Student: A methionine on one of the target's helices sits among phenylalanine and leucine side chains of a 91-residue minibinder. The target is a glutathione transferase from Mycena citricolor.

Target sequence: MVLKLYGYTTSICTRRVALVAKELGVPYELIPVDIMIGAQKASEHLARNPFGLVPTINARILCADFADDGFTLFESRAISRYLVAQHGNGSTLVPDPKNIQATALFEQAMSMENNHFDPLALDIMVEAVFNRMRGLKTDEAKLNASIESLHAKLDVYEKILSSQKYLAGSTLTIADLIHLPWLYALGHAKFDAFTGRPSVTRWYEEMSVRESWQAVKDGA

Starting binder: GKTREEKIQEIKEKFEKSYGDHKAKLKELEKQLRETERQLKEVEGEPDSPEAKYLRNKKFYLLVMIFFVEGGMENDVEQFIKKVAKELAKN

Predicted complex (target, then binder):
Amino acid sequence: MVLKLYGYTTSICTRRVALVAKELGVPYELIPVDIMIGAQKASEHLARNPFGLVPTINARILCADFADDGFTLFESRAISRYLVAQHGNGSTLVPDPKNIQATALFEQAMSMENNHFDPLALDIMVEAVFNRMRGLKTDEAKLNASIESLHAKLDVYEKILSSQKYLAGSTLTIADLIHLPWLYALGHAKFDAFTGRPSVTRWYEEMSVRESWQAVKDGA
Amino acid sequence: GKTREEKIQEIKEKFEKSYGDHKAKLKELEKQLRETERQLKEVEGEPDSPEAKYLRNKKFYLLVMIFFVEGGMENDVEQFIKKVAKELAKN
Repeated sequence: MVLKLYGYTTSICTRRVALVAKELGVPYELIPVDIMIGAQKASEHLARNPFGLVPTINARILCADFADDGFTLFESRAISRYLVAQHGNGSTLVPDPKNIQATALFEQAMSMENNHFDPLALDIMVEAVFNRMRGLKTDEAKLNASIESLHAKLDVYEKILSSQKYLAGSTLTIADLIHLPWLYALGHAKFDAFTGRPSVTRWYEEMSVRESWQAVKDGA
Repeated sequence: GKTREEKIQEIKEKFEKSYGDHKAKLKELEKQLRETERQLKEVEGEPDSPEAKYLRNKKFYLLVMIFFVEGGMENDVEQFIKKVAKELAKN
């Protein structure tokens, strides 16, 4: 009966899934994917996630008359949709699929996050933080270009959020929530998403005080 | 209701618990980092061995965890200051 979340506690993608589970009141057991393990146990993880990294879920417990049937899924955004569809029970975190316009706006917002926000957040964190931890030099030109680009994308977010409460419209969806781990991490890396952007600020602060996020912000 | 003083005391207690939990986690992670670094010295002559690769990955993920715990501690301080200031401004 308990969802198994395979991931690393501080992973952006693992916290993204954990946040959605907490929003839905869905209990899960975090099973650490020990990326520190030897090659033998790495093969077990790759069987669940062929792209090599977290999160992966075992949904066997979620659905069945037979609780021993396994369903596995990877990609945090796909897992988030699955959790709402299977365990949402009236949740509006994903629009009713029969509402075609709401679904289209939701998918537009999910695409915005995936294509315009996530890659730039990742590039900034790699150059500003992760490369230094590996003993690699920061590519300063790439870092500065990524910072400028993310500011430009957030100015677009500001325009959207100045005229509607959330990215997909008037109702909070996972398209909003999945930004939280990166925005929190970027703040630790001293990227200022908020000065000059009162609507982005309002949007982030409203989401950041939610009990679901508070429970996982520092570890799934 | 609660008095202003009672609300501020609750804010202080929540801060002290969260900051203390983060500090304890940081101490444990730093201990693991020192041990991992010690083990890396033991295999420095075999940098392409499975053990050396495992230990370098472990070190990287410990550093990532330390980064997030330190960020959480900074956030604890910032939120404490903001919440106390907000409470004082109500009256």

How should I read the comparisons between mutants?

Tutor: Every structure and outcome here is a computed prediction, and none rests on a binding measurement. Each mutant is built on and compared with the template, the best design so far.

Student: On the binder's second helix, Phe60 rests against that methionine, Met133, and the target's Phe130 and Arg134. What about tryptophan in place of Phe60?

Tutor: It is predicted to impair binding. Tryptophan keeps Phe130 and Arg134 and reaches target Ile57, but loses Met133, while binder Lys58 leaves target Met36. The larger ring may shift how the helix sits.

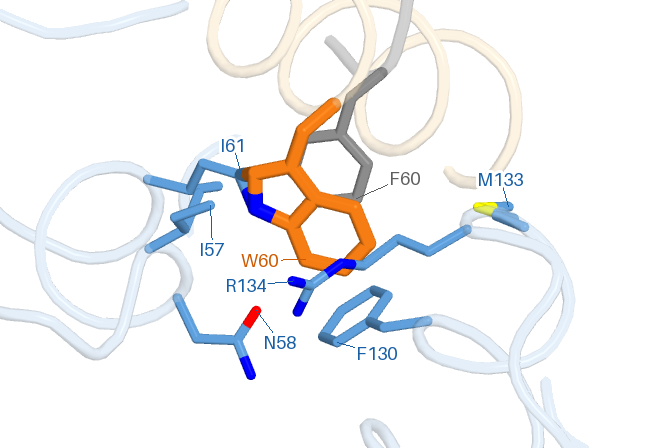
Tryptophan (orange) in place of Phe60 (gray), with target residues including Ile57, Phe130, Met133 and Arg134 in blue. Each close-up shows one of several predicted models, with close polar atoms joined by dashes; the text goes by what most predictions agree on, which may be fewer bonds.

Student: And leucine in place of Phe60, on that same patch?

Tutor: That ranks worse too. Leucine touches Met133 and Arg134 but misses Phe130, and binder Met65 loses target Tyr8. Phenylalanine seems sized to span the whole patch.

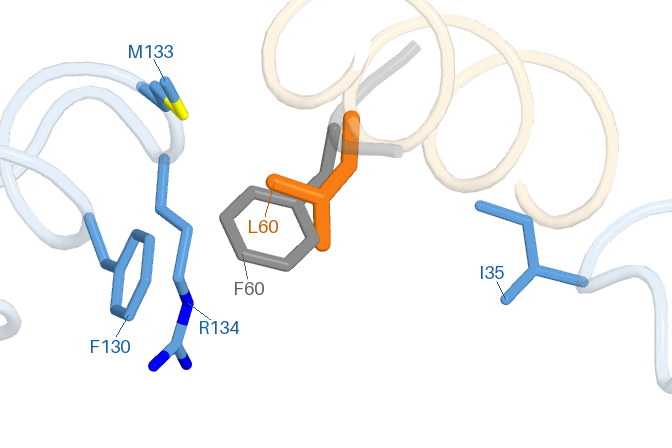
Leucine in place of Phe60, near target Phe130, Met133 and Arg134.

Student: Binder Lys58 lies against Met36, on a target loop. What does phenylalanine in place of Lys58 do?

Tutor: It is predicted to be neutral. The ring also meets Met36, probably much as lysine's carbon chain does. Binder Tyr54 loses target Ile37, and Met65 loses Tyr8.

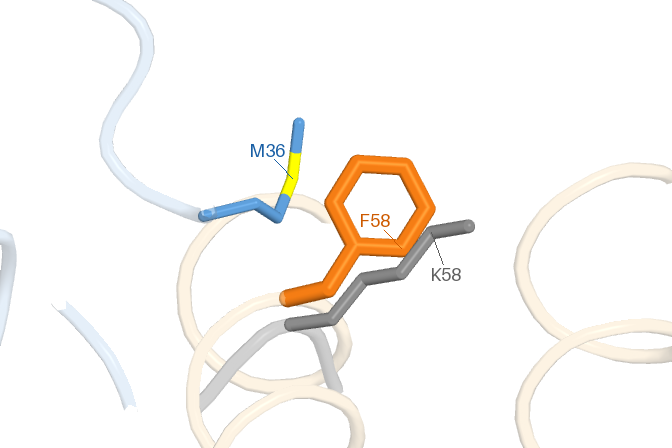
Phenylalanine in place of Lys58, beside target Met36.

Student: Farther along the helix, Phe68 contacts the target's Thr10, Arg15 and Ala185. How does leucine in place of Phe68 fare?

Tutor: It is predicted to be very damaging. The mutant cannot be placed reliably on the target, so its contacts are unknown. Perhaps bridging those residues takes a broad, flat ring.

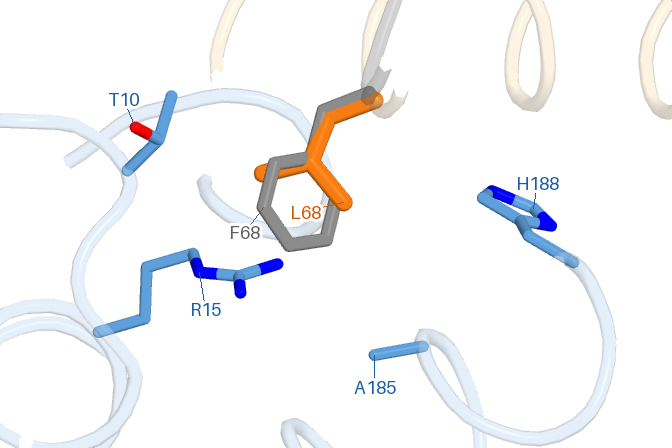
Leucine in place of Phe68, with target Thr10, Arg15, Ala185 and His188.

Student: Binder Ala85, late in the second helix, has no lasting contact with the target. What about lysine in place of Ala85?

Tutor: The predicted effect is positive, and Lys85 enters the template. It has no lasting target contact either, and Met65 comes away from Tyr8, so the contacts don't explain the gain.

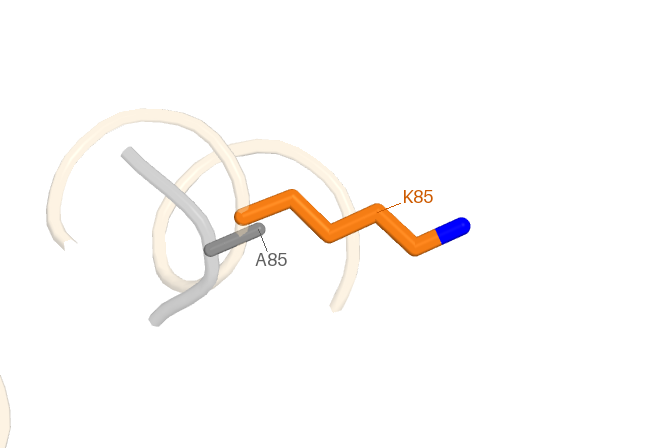
Lysine in place of Ala85, with no target residue near enough to draw.

Student: Binder Asp76 only grazes target Lys217. Does glutamate in place of Asp76 matter?

Tutor: It ranks about the same. The longer side chain forms a salt bridge with Lys217 but also approaches the target's negative Asp218, so attraction and repulsion may cancel. Binder Phe68 also loses Arg15.

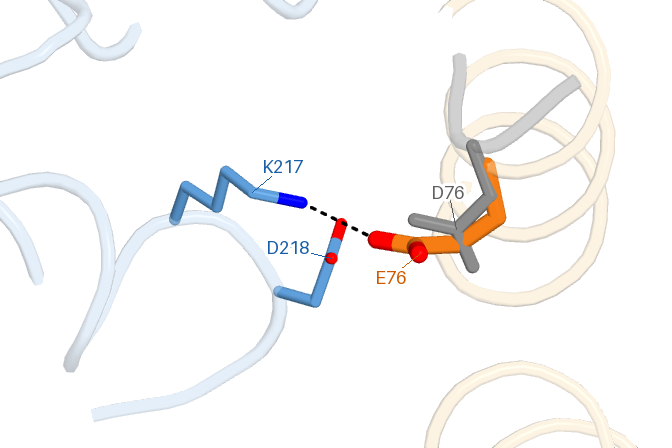
Glutamate in place of Asp76, near target Lys217 and Asp218.

Student: Its neighbour Asn75 leans on target Tyr184. What happens with phenylalanine in place of Asn75?

Tutor: The predicted effect is strongly negative. Phenylalanine still touches Tyr184, so the contacts offer no clear cause. The spot may be too tight or too polar for it.

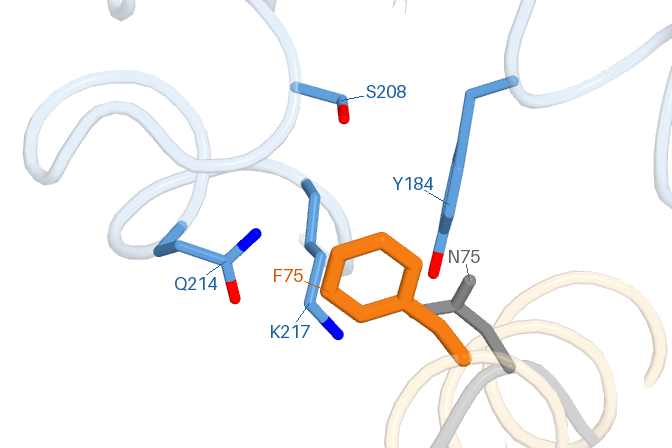
Phenylalanine in place of Asn75, with target Tyr184, Ser208, Gln214 and Lys217.

Student: Binder Tyr61 sits against the target's loop residues Tyr8 and Ile35. And arginine in place of Tyr61?

Tutor: That replacement is predicted to be tolerated, without gain. Arginine turns to target Asp34 and forms a salt bridge, while binder Tyr54 and Lys58 both lose Met36. The charge pair plausibly just offsets the lost packing.

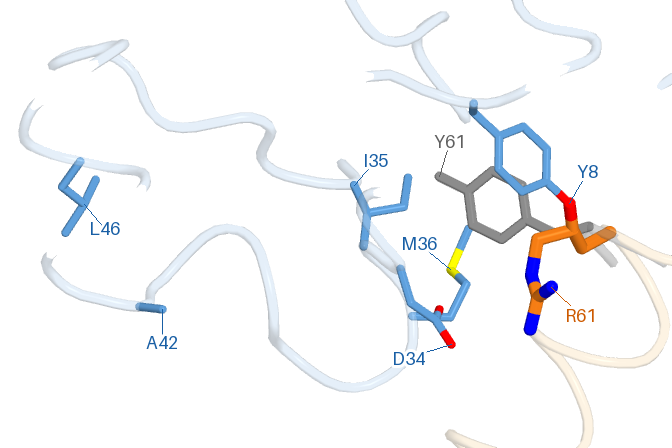
Arginine in place of Tyr61, with target Tyr8, Asp34, Ile35 and Met36.

Student: Binder Gly72 brushes the target's Tyr184, His188 and Asp218. What comes of arginine in place of Gly72?

Tutor: It ranks far worse, and no dependable bound arrangement emerges. Glycine probably lets the helix approach closely here, leaving little room for a long side chain.

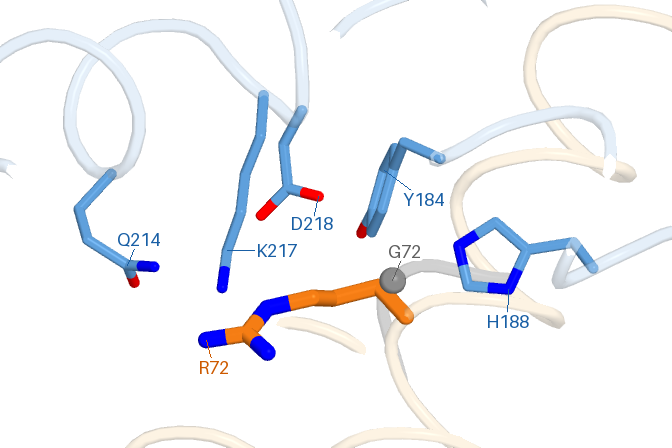
Arginine in place of Gly72, with target Tyr184, His188 and Asp218.

Student: In the template, Met65 now makes only faint contact with target Thr10. What about aspartate in place of Met65?

Tutor: It is predicted to improve binding, and Asp65 joins Lys85 in the template. Aspartate hydrogen-bonds to the target's Tyr8 and Thr10 and rests against Tyr8. Both carry hydroxyl groups, so this loop likely suits a short hydrogen-bond acceptor.

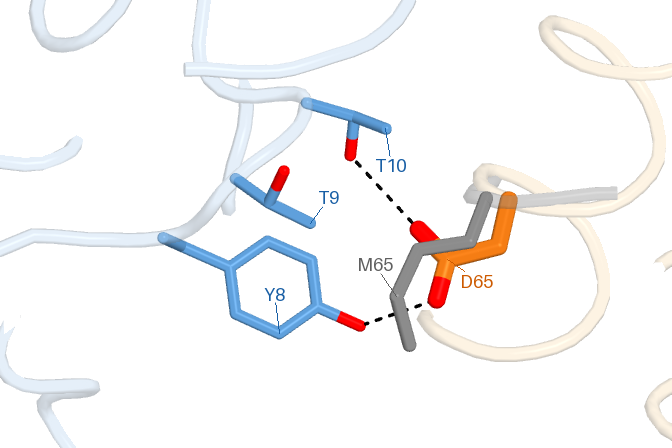
Aspartate in place of Met65, beside target Tyr8, Thr9 and Thr10.

Student: Binder Tyr61 now touches Met36 as well as Tyr8 and Ile35. How does methionine in place of Tyr61 compare?

Tutor: The two rank about level. Methionine keeps Tyr8 and Ile35, though not Met36, and binder Tyr54 loses Ile37. An aromatic ring appears dispensable here.

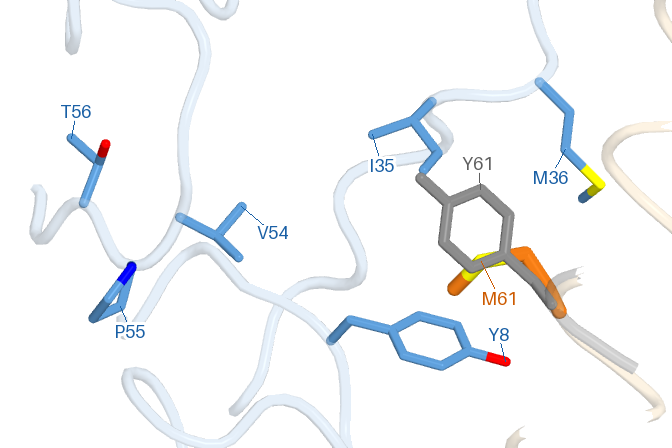
Methionine in place of Tyr61, near target Tyr8, Ile35 and Met36.

Student: What about glycine in place of Asn75, removing the side chain that meets target Tyr184?

Tutor: That is predicted to be highly deleterious. Glycine makes no consistent contact with the target. The lost packing may be responsible, and glycine's flexibility could also loosen the helix.

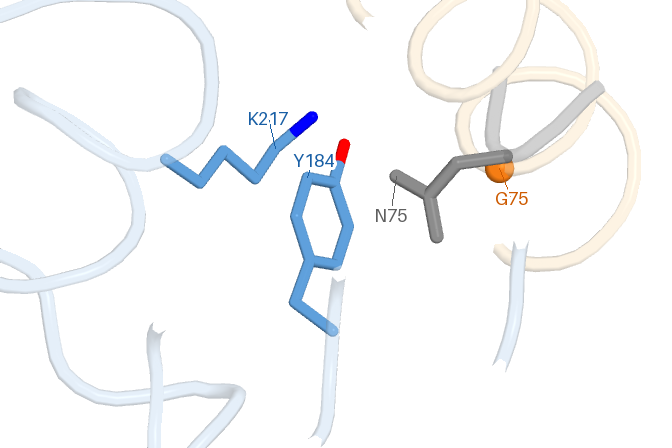
Glycine in place of Asn75, with target Tyr184 and Lys217.

Student: Back where the binder's lysine lies on target Met36, what does leucine in place of Lys58 give?

Tutor: Little change is predicted. Leucine scarcely reaches Met36, and Tyr54 loses Ile37, which suggests that neither contact contributes much.

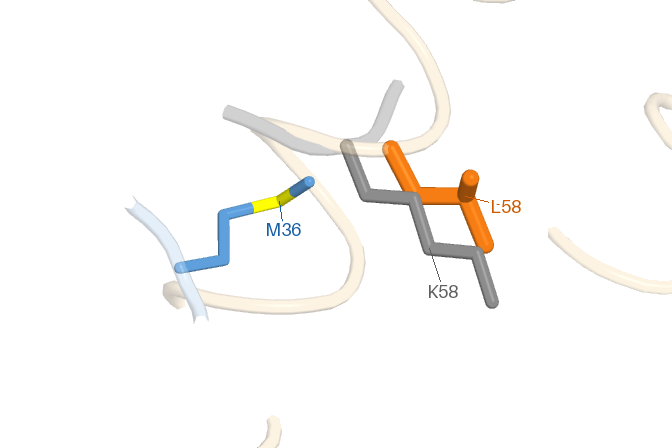
Leucine in place of Lys58, beside target Met36.

Student: Binder Asp65 has those hydrogen bonds to Tyr8 and Thr10. What follows from phenylalanine in place of Asp65?

Tutor: The predicted effect is negative, so aspartate stays. The ring lies against the target's Tyr8, Thr9 and Thr10, but the hydrogen bonds are gone. Since methionine also ranks below aspartate, polar pairing seems worth more here than nonpolar bulk.

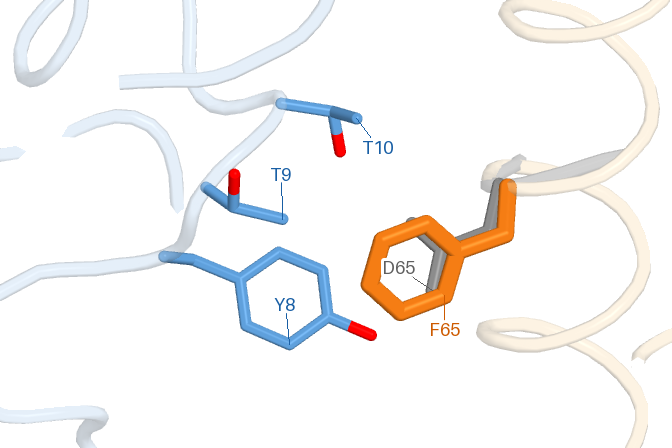
Phenylalanine in place of Asp65, with target Tyr8, Thr9 and Thr10.

Student: Lys58 still meets target Met36. How does phenylalanine in place of Lys58 fare with Asp65 present?

Tutor: Again it is predicted to be neutral. The ring takes over the Met36 contact, and the position looks fairly indifferent to these side chains.

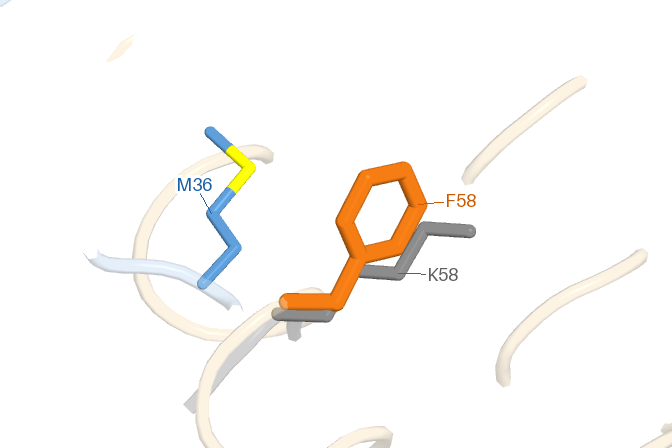
Phenylalanine in place of Lys58, next to target Met36.

Student: And valine in place of Asn75, where the template touches target Tyr184?

Tutor: Binding is predicted to be severely impaired. Valine only skims the target's Tyr184 and His188. Elsewhere, binder Phe60 picks up target Pro50, binder Val64 and Phe68 pick up target Phe51, and Tyr54 loses Ile37, suggesting a shifted binder. With phenylalanine and glycine also ranking far worse, asparagine's combination of size and polarity probably matters.

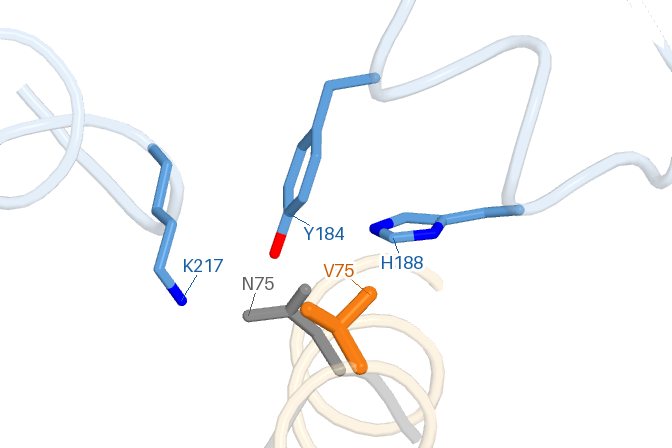
Valine in place of Asn75, with target Tyr184, His188 and Lys217.

Student: Binder Asp76 remains just within reach of target Lys217. What does glutamate in place of Asp76 do on this template?

Tutor: It is predicted to be tolerated, and the template is unchanged. The salt bridge to Lys217 returns, as does the closeness to Asp218 that may offset it.

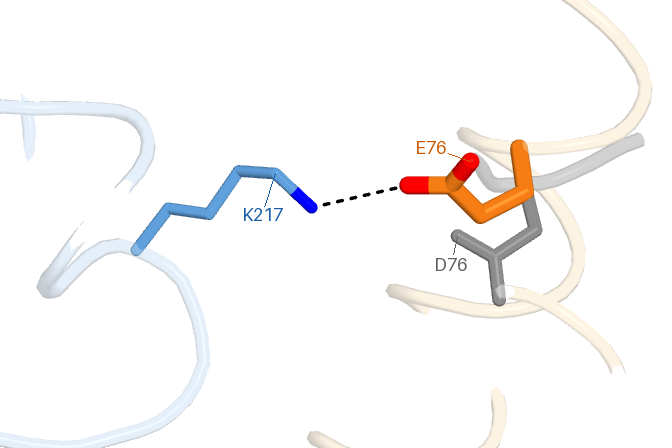
Glutamate in place of Asp76, beside target Lys217.

Student: Which design comes out best overall?

Tutor: The one with lysine in place of Ala85 and aspartate in place of Met65. It ranks far better than the start, and its interface is predicted with confidence.

Final binder: GKTREEKIQEIKEKFEKSYGDHKAKLKELEKQLRETERQLKEVEGEPDSPEAKYLRNKKFYLLVDIFFVEGGMENDVEQFIKKVKKELAKN

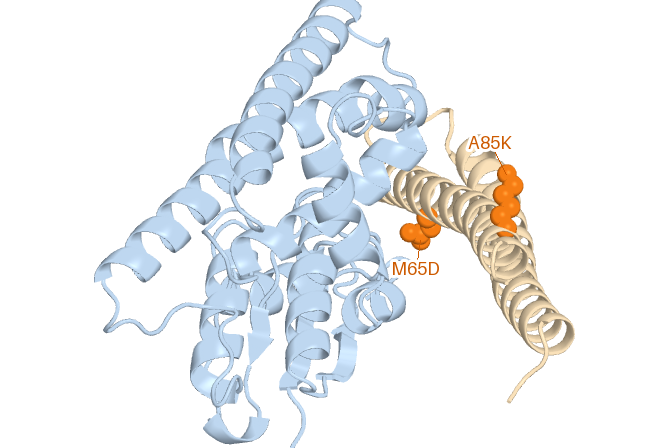
The final complex, with the target pale blue, the binder pale orange, and the changed side chains Asp65 and Lys85 as orange spheres.

Student: So what does this target want from a binder?

Tutor: The predictions favor a helix with a nonpolar core. Binder Phe60, Leu63 and Val64 cover the patch around target Phe130 and Met133. Binder Phe67 spans target Met125, Val129, Met133, His188 and Ala189, while binder Phe68 meets target Thr10, Arg15, Ala185 and His188. Phenylalanine is preferred over the alternatives tried at 60 and 68; positions 63, 64 and 67 are supported by modelled contacts alone.

Around that core, they favor a short hydrogen-bond acceptor at 65, facing target Tyr8 and Thr10, and asparagine at 75, against target Tyr184. Binder His22, on the first helix, hydrogen-bonds to target Asp218, and binder Glu74 forms a salt bridge with target Lys190, though neither is varied. Lysine is favored at 85 for no evident interface reason, and positions 58, 61 and 76 allow some latitude, with new salt bridges at the latter two bringing no net gain.

The predictions argue against leucine or tryptophan at 60 and nonpolar bulk at 65, and most strongly against leucine at 68, arginine in place of Gly72, and phenylalanine, glycine or valine at 75.